How can a nanobody grip a surface where charged, greasy and backbone groups lie side by side? This site, on a bacterial GIY-YIG nuclease family protein, sets lysines, arginines and glutamates among leucines and tyrosines, across both strands and helices. Covering the nonpolar groups pays only if the polar ones keep their water or find new partners.

Target sequence: MYYLYVLKSLKDGKLYIGSTSDLRRRLSGHNEGKVQSTKTRTPFKLKYYEAYSAEKDTRRREAALKKDGRVPAQLKKRLSESLQ

Starting nanobody: QVQLQESGGGLEQPGGSLRLSCATSGVIFGILDVGWYRQAPGKQRELVATFYSGGTTYYADFVEGRFTISRDNAKNTVYLQMNGLRPEDTAVYYCHASRMPGVRGFVEDYWGQGTQVTVSS

Structure prediction before any mutation:
């Protein structure tokens, strides 16, 4: 299984979009400061995820969300309603 | 449904210790983390510490090494050992769990009812 995931930084309130084959390990890596791109923004909460059997589908989905620069309105609404 | 039951709160003197417990029950498959938030009167709820399912821990900066989170897998229970208590630690402490409900979707958030911790002079 391959995962597209969306994190919210509890430090800055902004999102991070990534992909991984091991979501639990990757989330721990972010919050341990082991991921260079996010180490200054810890801690993170996982807010949304999608699982795919093919890595290419996951990478395509990740690229689409990053390229648009916007989270779909329904997803953004749900993310804003979660833990404040 | 995930159910969370906290215990161990109470009244303590500055410098004292308390141990909070959070038992998880119900649907425990898919839990990502179990941890503690706190809320003082007039303040927003804030993360104190969390225990990720992979064994990694996180502590907020204000903990300053005074608290330790741990897990007993046989009991599905997470503990917060609170040492060196200060008056500013006075708050309601809530157990919280995050759960993945399936192959996609929003992470579910579950909350206990809270346990009062009061530190007075």
């Amino acid at each position: 299984m391959y995962y597209l995931y969306v994190l919210k930084s509890l430090k800055d309130g902004k999102l991070y979009i990534g992909s991984t084959s091991d979501l639990r390990r990757r989330l721990s890596g972010h919050n341990e400061g082991k991921v260079q791109s996010t180490k200054t923004r810890t801690p993170f909460k996982l807010k949304y995820y999608e699982a795919y059997s093919a890595e290419k589908d996951t990478r395509r989905r990740e690229a689409a969300l990053k390229k648009d620069g916007r989270v779909p309105a329904q997803l953004k609404k749900r993310l804003s309603e979660s833990l404040q | 449904q995930v159910q969370l039951q906290e215990s161990g709160g109470g009244l303590e003197q500055p410098g004292g210790s308390l141990r909070l417990s959070c038992a998880t029950s119900g649907v425990i498959f898919g839990i990502l983390d179990v941890g503690w938030y706190r809320q003082a009167p007039g303040k927003q709820r804030e993360l104190v510490a969390t225990f990720y399912s992979g064994g990694t821990t996180y502590y907020a900066d204000f903990v300053e090494g005074r608290f330790t989170i741990s897990r007993d897998n046989a009991k599905n229970t997470v503990y917060l050992q609170m040492n060196g208590l200060r008056p500013e630690d006075t708050a309601v402490y809530y157990c919280h769990a995050s759960r993945m409900p399936g192959v996609r979707g929003f992470v579910e958030d579950y909350w206990g009812q809270g346990t009062q911790v009061t530190v007075s002079s």

All structures and binding effects here are computed, not measured, and may be mistaken. Numbering runs sequentially along each chain, without an antibody scheme.

At the start, the binder's CDR3 loop runs along the target strand from Lys45 to Ala51. CDR1 and CDR2 face the target helix bearing Arg24 and Asn31, and framework Leu47 rests against target Leu10 and Pro43. Every mutation is in the binder, and each mutant is compared with the baseline, the best design so far.

What happens when Ser98 to Glu and Met100 to Trp are combined in CDR3?

Result: The pair is predicted to diminish binding. Ser98 hydrogen-bonds to target Lys45, and Met100 nestles against target Leu23, Leu46 and Tyr49. The mutant cannot be placed reliably. A rigid indole may not fit where flexible methionine does, but the two effects cannot be separated.

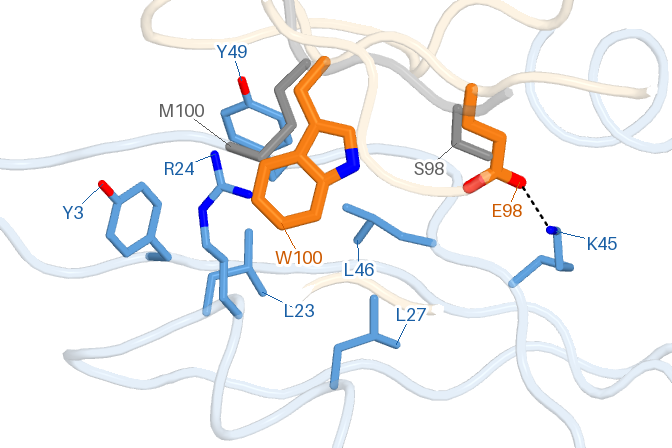
Ser98 to Glu and Met100 to Trp near target Leu23, Lys45, Leu46 and Tyr49, with old side chains gray, new ones orange and target residues blue. The close-ups each come from a single predicted structure, whose polar contacts are dashed; the text follows the consensus of the predictions, so the two can differ.

What does Gly105 to Leu do in CDR3?

Result: It is predicted to diminish binding sharply. Gly105 makes a backbone-to-backbone hydrogen bond with target Tyr49, whereas the leucine mutant has no dependable bound structure. The pairing probably needs glycine's small size or its unusual range of backbone angles.

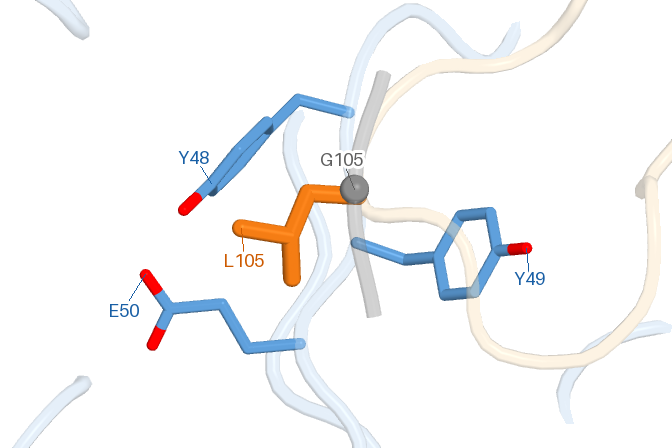
Gly105 to Leu beside target Tyr48, Tyr49 and Glu50.

How does Gly102 to Asn, also in CDR3, fare?

Result: Binding is predicted to diminish. The backbone at this position still hydrogen-bonds to target Tyr49, while binder Ser98 loses its bond to target Lys45. Asparagine adds no contact and may strain the loop, though the contacts alone do not settle the cause.

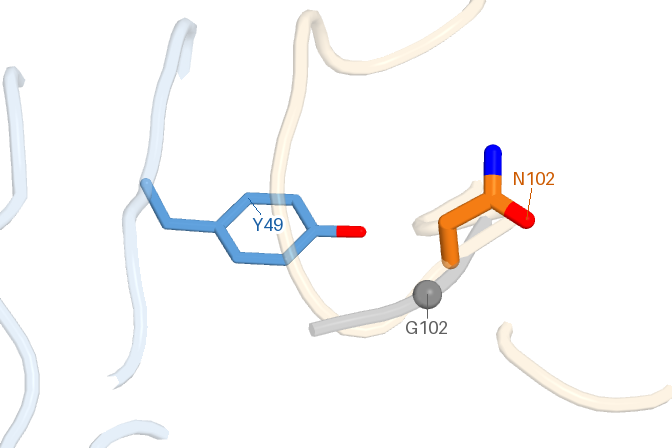
Gly102 to Asn beside target Tyr49.

What follows from Ile31 to Gln in CDR1 with Met100 to Ile in CDR3?

Result: Together they are predicted to diminish binding greatly. Ile31 bonds to target Arg24 through its backbone, and Met100 covers the target's Leu23, Leu46 and Tyr49. The mutant's placement is too uncertain to read. Branched isoleucine may lack methionine's reach, or glutamine may unsettle CDR1.

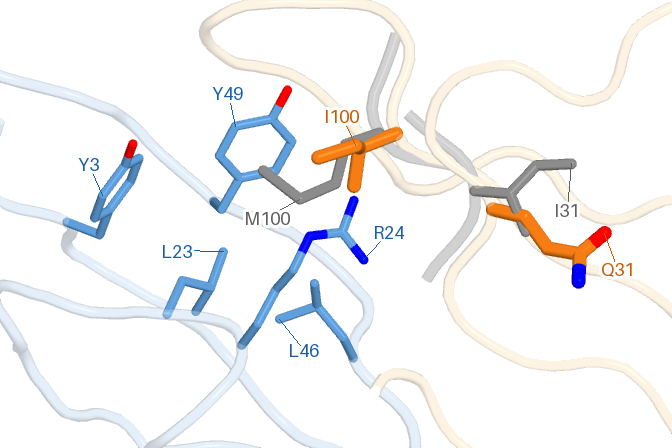
Ile31 to Gln and Met100 to Ile near target Leu23, Arg24, Leu46 and Tyr49.

What about Ser53 to Asp in CDR2 with Val103 to Leu in CDR3?

Result: Predicted binding is essentially unchanged. Asp53 lies against target Arg24 and replaces serine's hydrogen bond with a salt bridge. Leu103 keeps the backbone pairing with target Ala51 and adds nonpolar contact with it. An exposed salt bridge may only repay the cost of displacing water. The baseline remains the starting design.

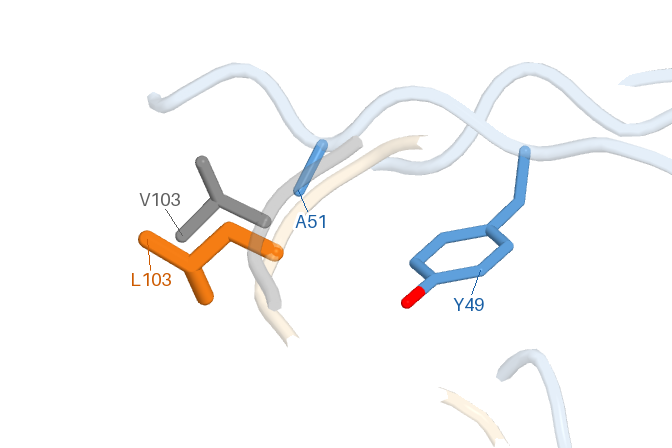
Val103 to Leu near target Tyr49 and Ala51.

How does CDR3 respond to Gly105 to Asn with Val107 to Thr?

Result: The combination is predicted to diminish binding severely, and no trustworthy complex emerges. Gly105 pairs with the backbone of target Tyr49. Val107 pairs with that of target Lys47 and sits against target Leu46, Lys47 and Tyr49. Losing the glycine could be enough, although threonine also brings a hydroxyl into greasy surroundings.

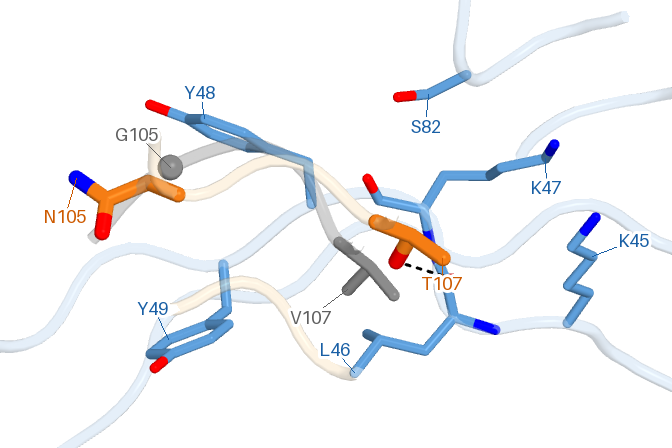
Gly105 to Asn and Val107 to Thr along target Leu46, Lys47, Tyr48 and Tyr49.

What is the effect of Asp109 to Tyr in CDR3?

Result: This mutation is predicted to boost binding. Aspartate only grazes target Lys45 and Ser82, whereas tyrosine hydrogen-bonds to the backbone of target Leu46 and leans on target Leu83. Binder His96 also gains a hydrogen bond to target Lys45, and binder Phe106 meets target Lys47. A long ring with a polar tip seems to suit this mixed patch. Tyr109 enters the baseline.

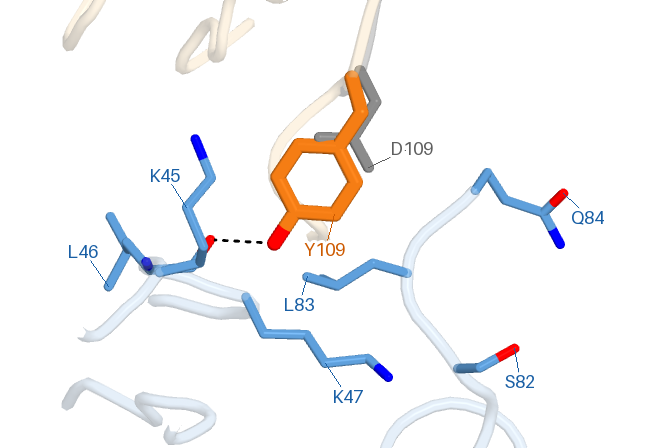
Asp109 to Tyr near target Lys45, Leu46, Ser82 and Leu83.

What does Val103 to Leu do alone in CDR3?

Result: It leaves predicted binding about level. Leucine again keeps the backbone bond to target Ala51 and adds side-chain contact, while target Lys47 trades binder Phe106 for Tyr109 as a neighbor. The backbone appears to do most of the work here. The baseline keeps valine.

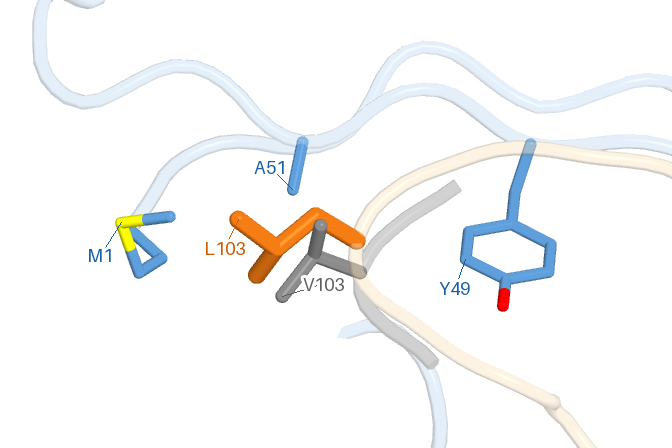
Val103 to Leu near target Met1, Tyr49 and Ala51.

What happens with Leu32 to Gln in CDR1 and Gly105 to Tyr in CDR3?

Result: Binding is predicted to diminish steeply. Leu32 rests on target Arg24 and Leu46, and Gly105 pairs with target Tyr49, but the mutant yields no credible arrangement. Glutamine removes a nonpolar surface, yet replacing the glycine may again be sufficient.

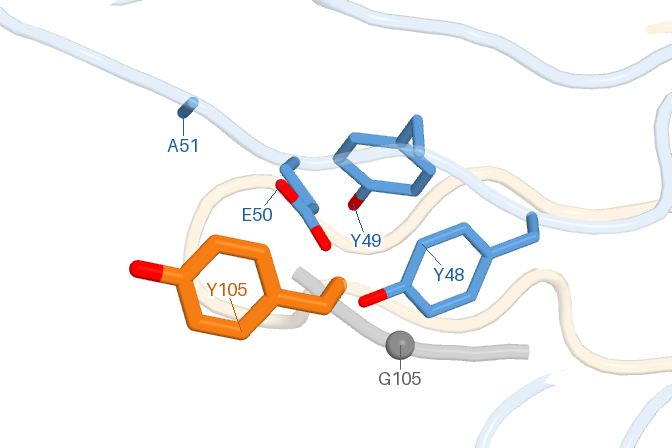
Gly105 to Tyr beside target Tyr48, Tyr49, Glu50 and Ala51.

How does CDR2 take Gly54 to Ser with Thr56 to Ala?

Result: These mutations are predicted to boost binding. Gly54 has no stable partner, but serine hydrogen-bonds to target Ser28. Ala56 gives up threonine's hydrogen bond to target Glu32 while staying against it, and binder Tyr52 gains contact with target Ser28. Small side chains may let the loop settle against the helix, though neither mutation is tested alone. Both join the baseline.

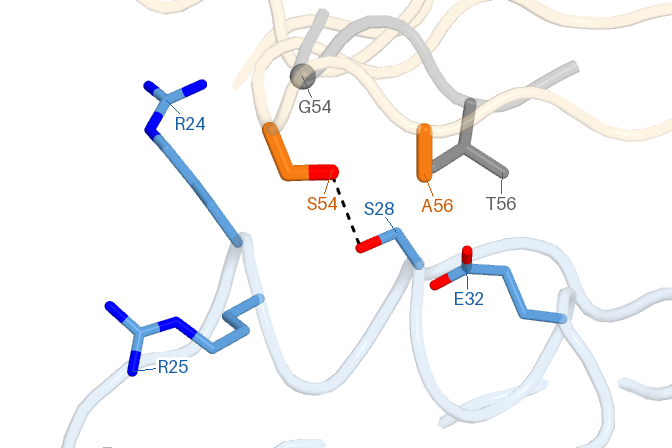
Gly54 to Ser and Thr56 to Ala near target Arg24, Ser28 and Glu32.

What comes of Tyr109 to His in CDR3?

Result: Histidine is predicted to diminish binding markedly. It keeps contact with target Lys45 and the bond to target Leu46, and its backbone bonds to target Gln84, but it loses target Leu83. The whole nanobody shifts. Binder Asp33, Gln44 and Tyr52 find new contacts, while Ile31 and Leu32 lose theirs with target Arg24. The hydrogen bond to Leu46 is apparently insufficient without tyrosine's larger ring.

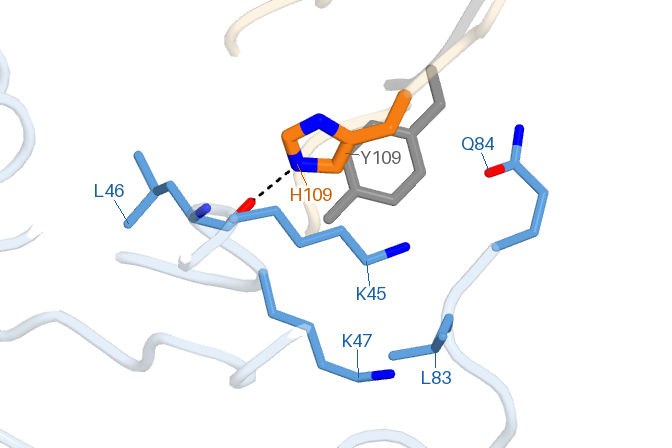
Tyr109 to His near target Lys45, Leu46, Leu83 and Gln84.

How does Phe106 to Tyr affect CDR3's hold?

Result: The added hydroxyl is predicted to diminish binding. Phenylalanine fits among target Lys47, Tyr48, Leu75, Arg78 and Leu79. Tyrosine loses Leu79 and cedes Lys47 to binder Tyr109. With no hydrogen bond gained, the hydroxyl probably keeps the ring from seating fully in this largely nonpolar pocket.

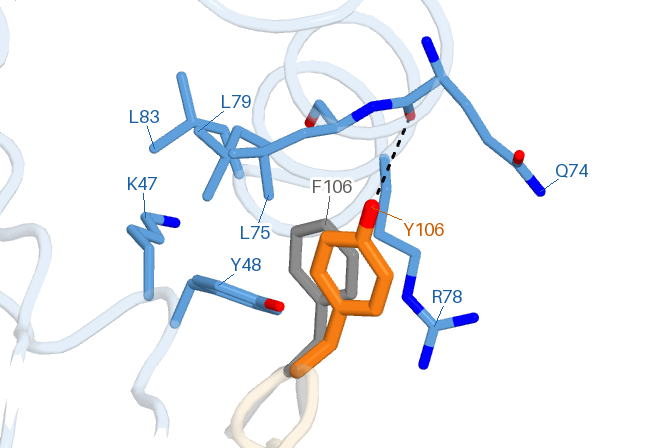
Tyr106 in place of Phe106 among target Lys47, Tyr48, Leu75, Arg78 and Leu79.

What does Tyr109 to Val do in CDR3?

Result: Here binding is predicted to diminish. Valine merely brushes target Lys45, giving up the bond to target Leu46 and the contact with target Leu83, and binder Phe106 loses target Lys47. A nonpolar side chain seems to be of little use if it is too short to reach.

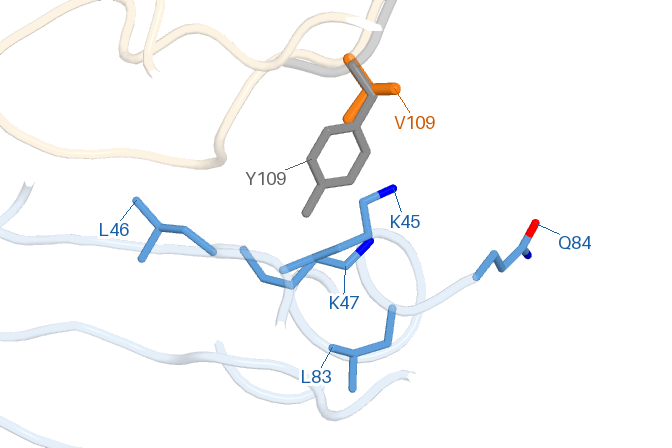
Tyr109 to Val near target Lys45, Leu46 and Leu83.

What if CDR3 carries both Phe106 to Val and Tyr109 to Ala?

Result: The double mutation is predicted to diminish binding drastically. Val106 reaches only Leu79 in the target pocket that phenylalanine fills, and Ala109 has no lasting contact. Removing both rings probably leaves too much surface uncovered, though each one's share is unknown.

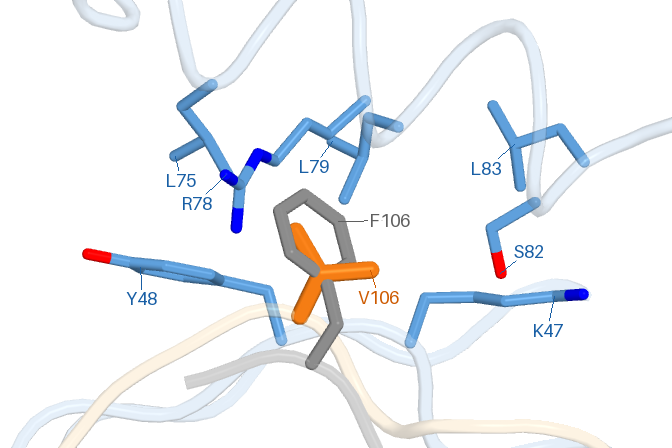
Phe106 to Val near target Tyr48, Leu75, Arg78 and Leu79.

How do Ala56 to Tyr in CDR2 and Tyr109 to Asp in CDR3 fare together?

Result: They are predicted to diminish binding heavily. Tyr56 keeps contact with target Glu32, and both touches Asn31 of the target and bonds to its backbone. Asp109 forms a salt bridge with target Lys45 but forfeits target Leu46 and Leu83. Binder Tyr52, Ser98 and Phe106 also lose contacts. Reversing the earlier gain at 109 probably explains part of the drop, leaving the effect of Tyr56 uncertain.

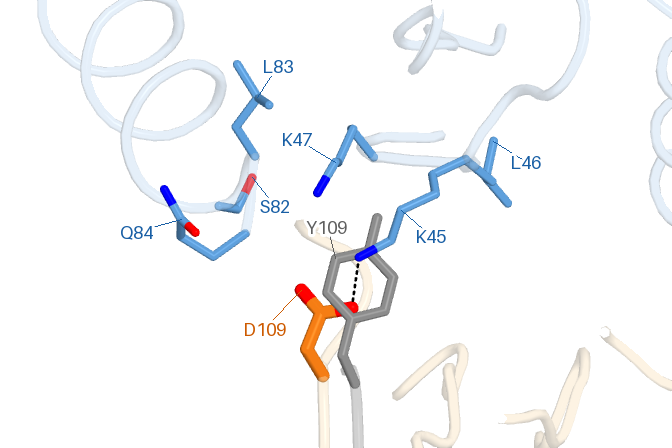
Tyr109 to Asp near target Lys45, Leu46 and Leu83.

What is the effect of Gly30 to Phe in CDR1?

Result: The substitution is predicted to diminish binding. Either residue only skims target Arg24. Farther away, binder Ser98 loses target Lys45, Phe106 loses target Lys47, and Tyr109 exchanges target Leu83 for Lys47. The local contacts do not explain the drop.

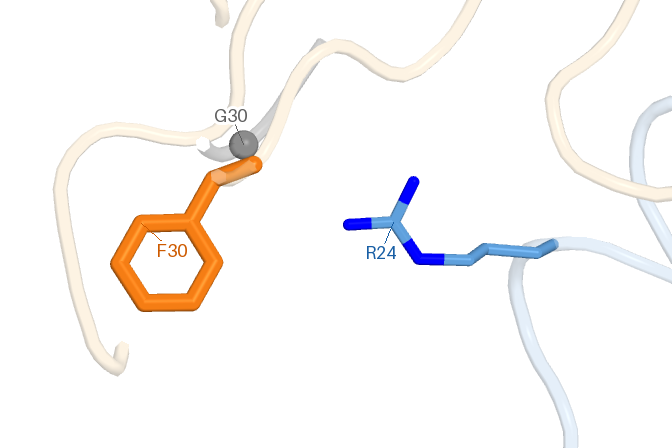
Gly30 to Phe near target Arg24.

What follows from Ser98 to Gly with Val103 to Leu in CDR3?

Result: The pair is predicted to boost binding. Gly98 abandons the hydrogen bond to target Lys45, and Leu103 adds its usual contact with target Ala51. Binder Leu32 moves from target Arg24 to Leu27, while binder Ser53 settles against Arg24. Since Leu103 alone is neutral on an earlier baseline, glycine may be helping the loops adjust, but it is never tested alone. Both mutations enter the baseline.

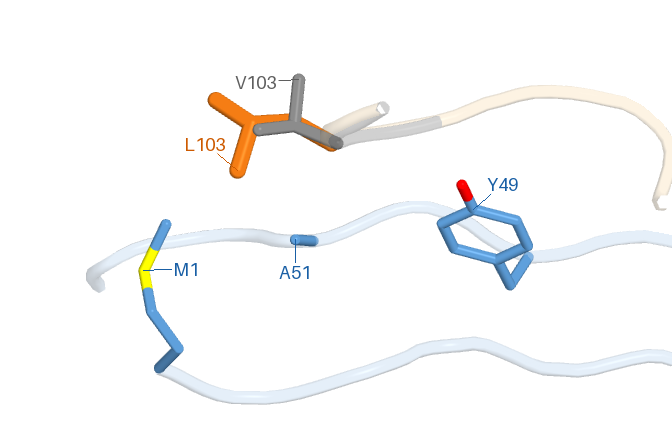
Val103 to Leu near target Met1, Tyr49 and Ala51.

What does Leu32 to Phe do in CDR1?

Result: Predicted binding diminishes sharply. Leucine sits against target Leu27 and Leu46, whereas phenylalanine makes no persistent contact. Binder Ile31 loses its bond to target Arg24, Asp33 switches its salt bridge from target Lys45 to Arg24, and framework Leu47 leaves target Leu10. The ring is probably too bulky for the space.

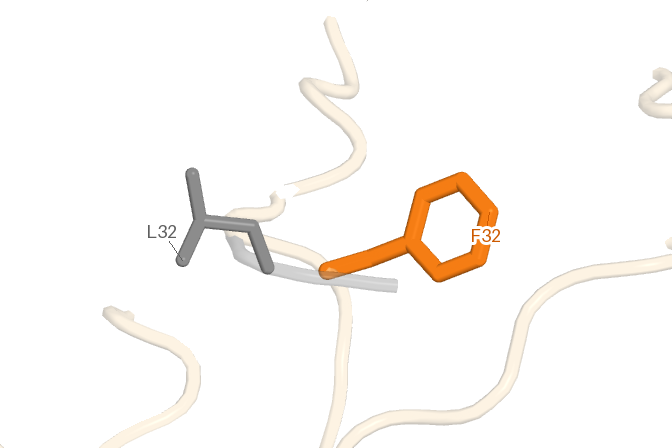
Leu32 to Phe, with the old binder overlaid on the new pose and no target residue near enough to draw.

The best design carries Gly54 to Ser, Thr56 to Ala, Ser98 to Gly, Val103 to Leu and Asp109 to Tyr. It is predicted to bind far better than the start, with a confidently modelled interface.

Final nanobody: QVQLQESGGGLEQPGGSLRLSCATSGVIFGILDVGWYRQAPGKQRELVATFYSSGATYYADFVEGRFTISRDNAKNTVYLQMNGLRPEDTAVYYCHAGRMPGLRGFVEYYWGQGTQVTVSS

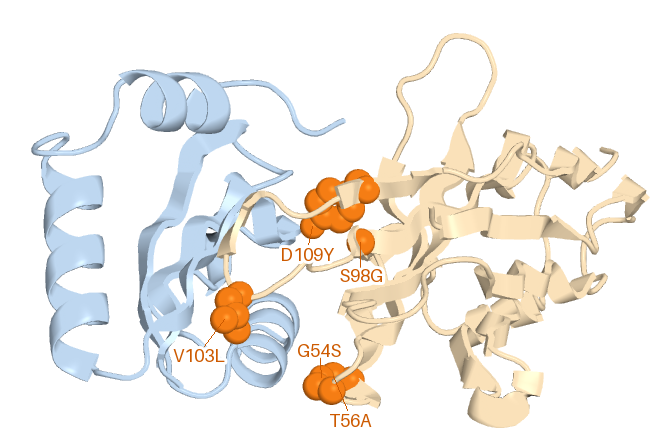
The final complex, with the target pale blue, the binder pale orange and side chains that differ from the start as orange spheres.

For this target, the predictions favor a CDR3 that pairs with the exposed strand, using the backbones of binder residues 103, 105 and 107 against target Ala51, Tyr49 and Lys47. Position 105 prefers glycine, as does 102, while 103 accepts valine or leucine. Binder Phe106 fills the pocket by target Tyr48, Leu75 and Leu79, and Tyr109 supplies a long ring that reaches the backbone of target Leu46. Met100 and Val107 provide nonpolar cover, although their replacements are tested only in pairs.

Against the target helix, the predictions favor a leucine-sized side chain at binder position 32 and the small pair Ser54 and Ala56 beside Tyr52. They argue against added bulk at binder positions 30, 32 and 105, a hydroxyl on the ring at 106, and smaller side chains at 109. New salt bridges to target Arg24 or Lys45 bring no evident predicted gain, so close fit and backbone pairing appear to matter more than matching the site's charges.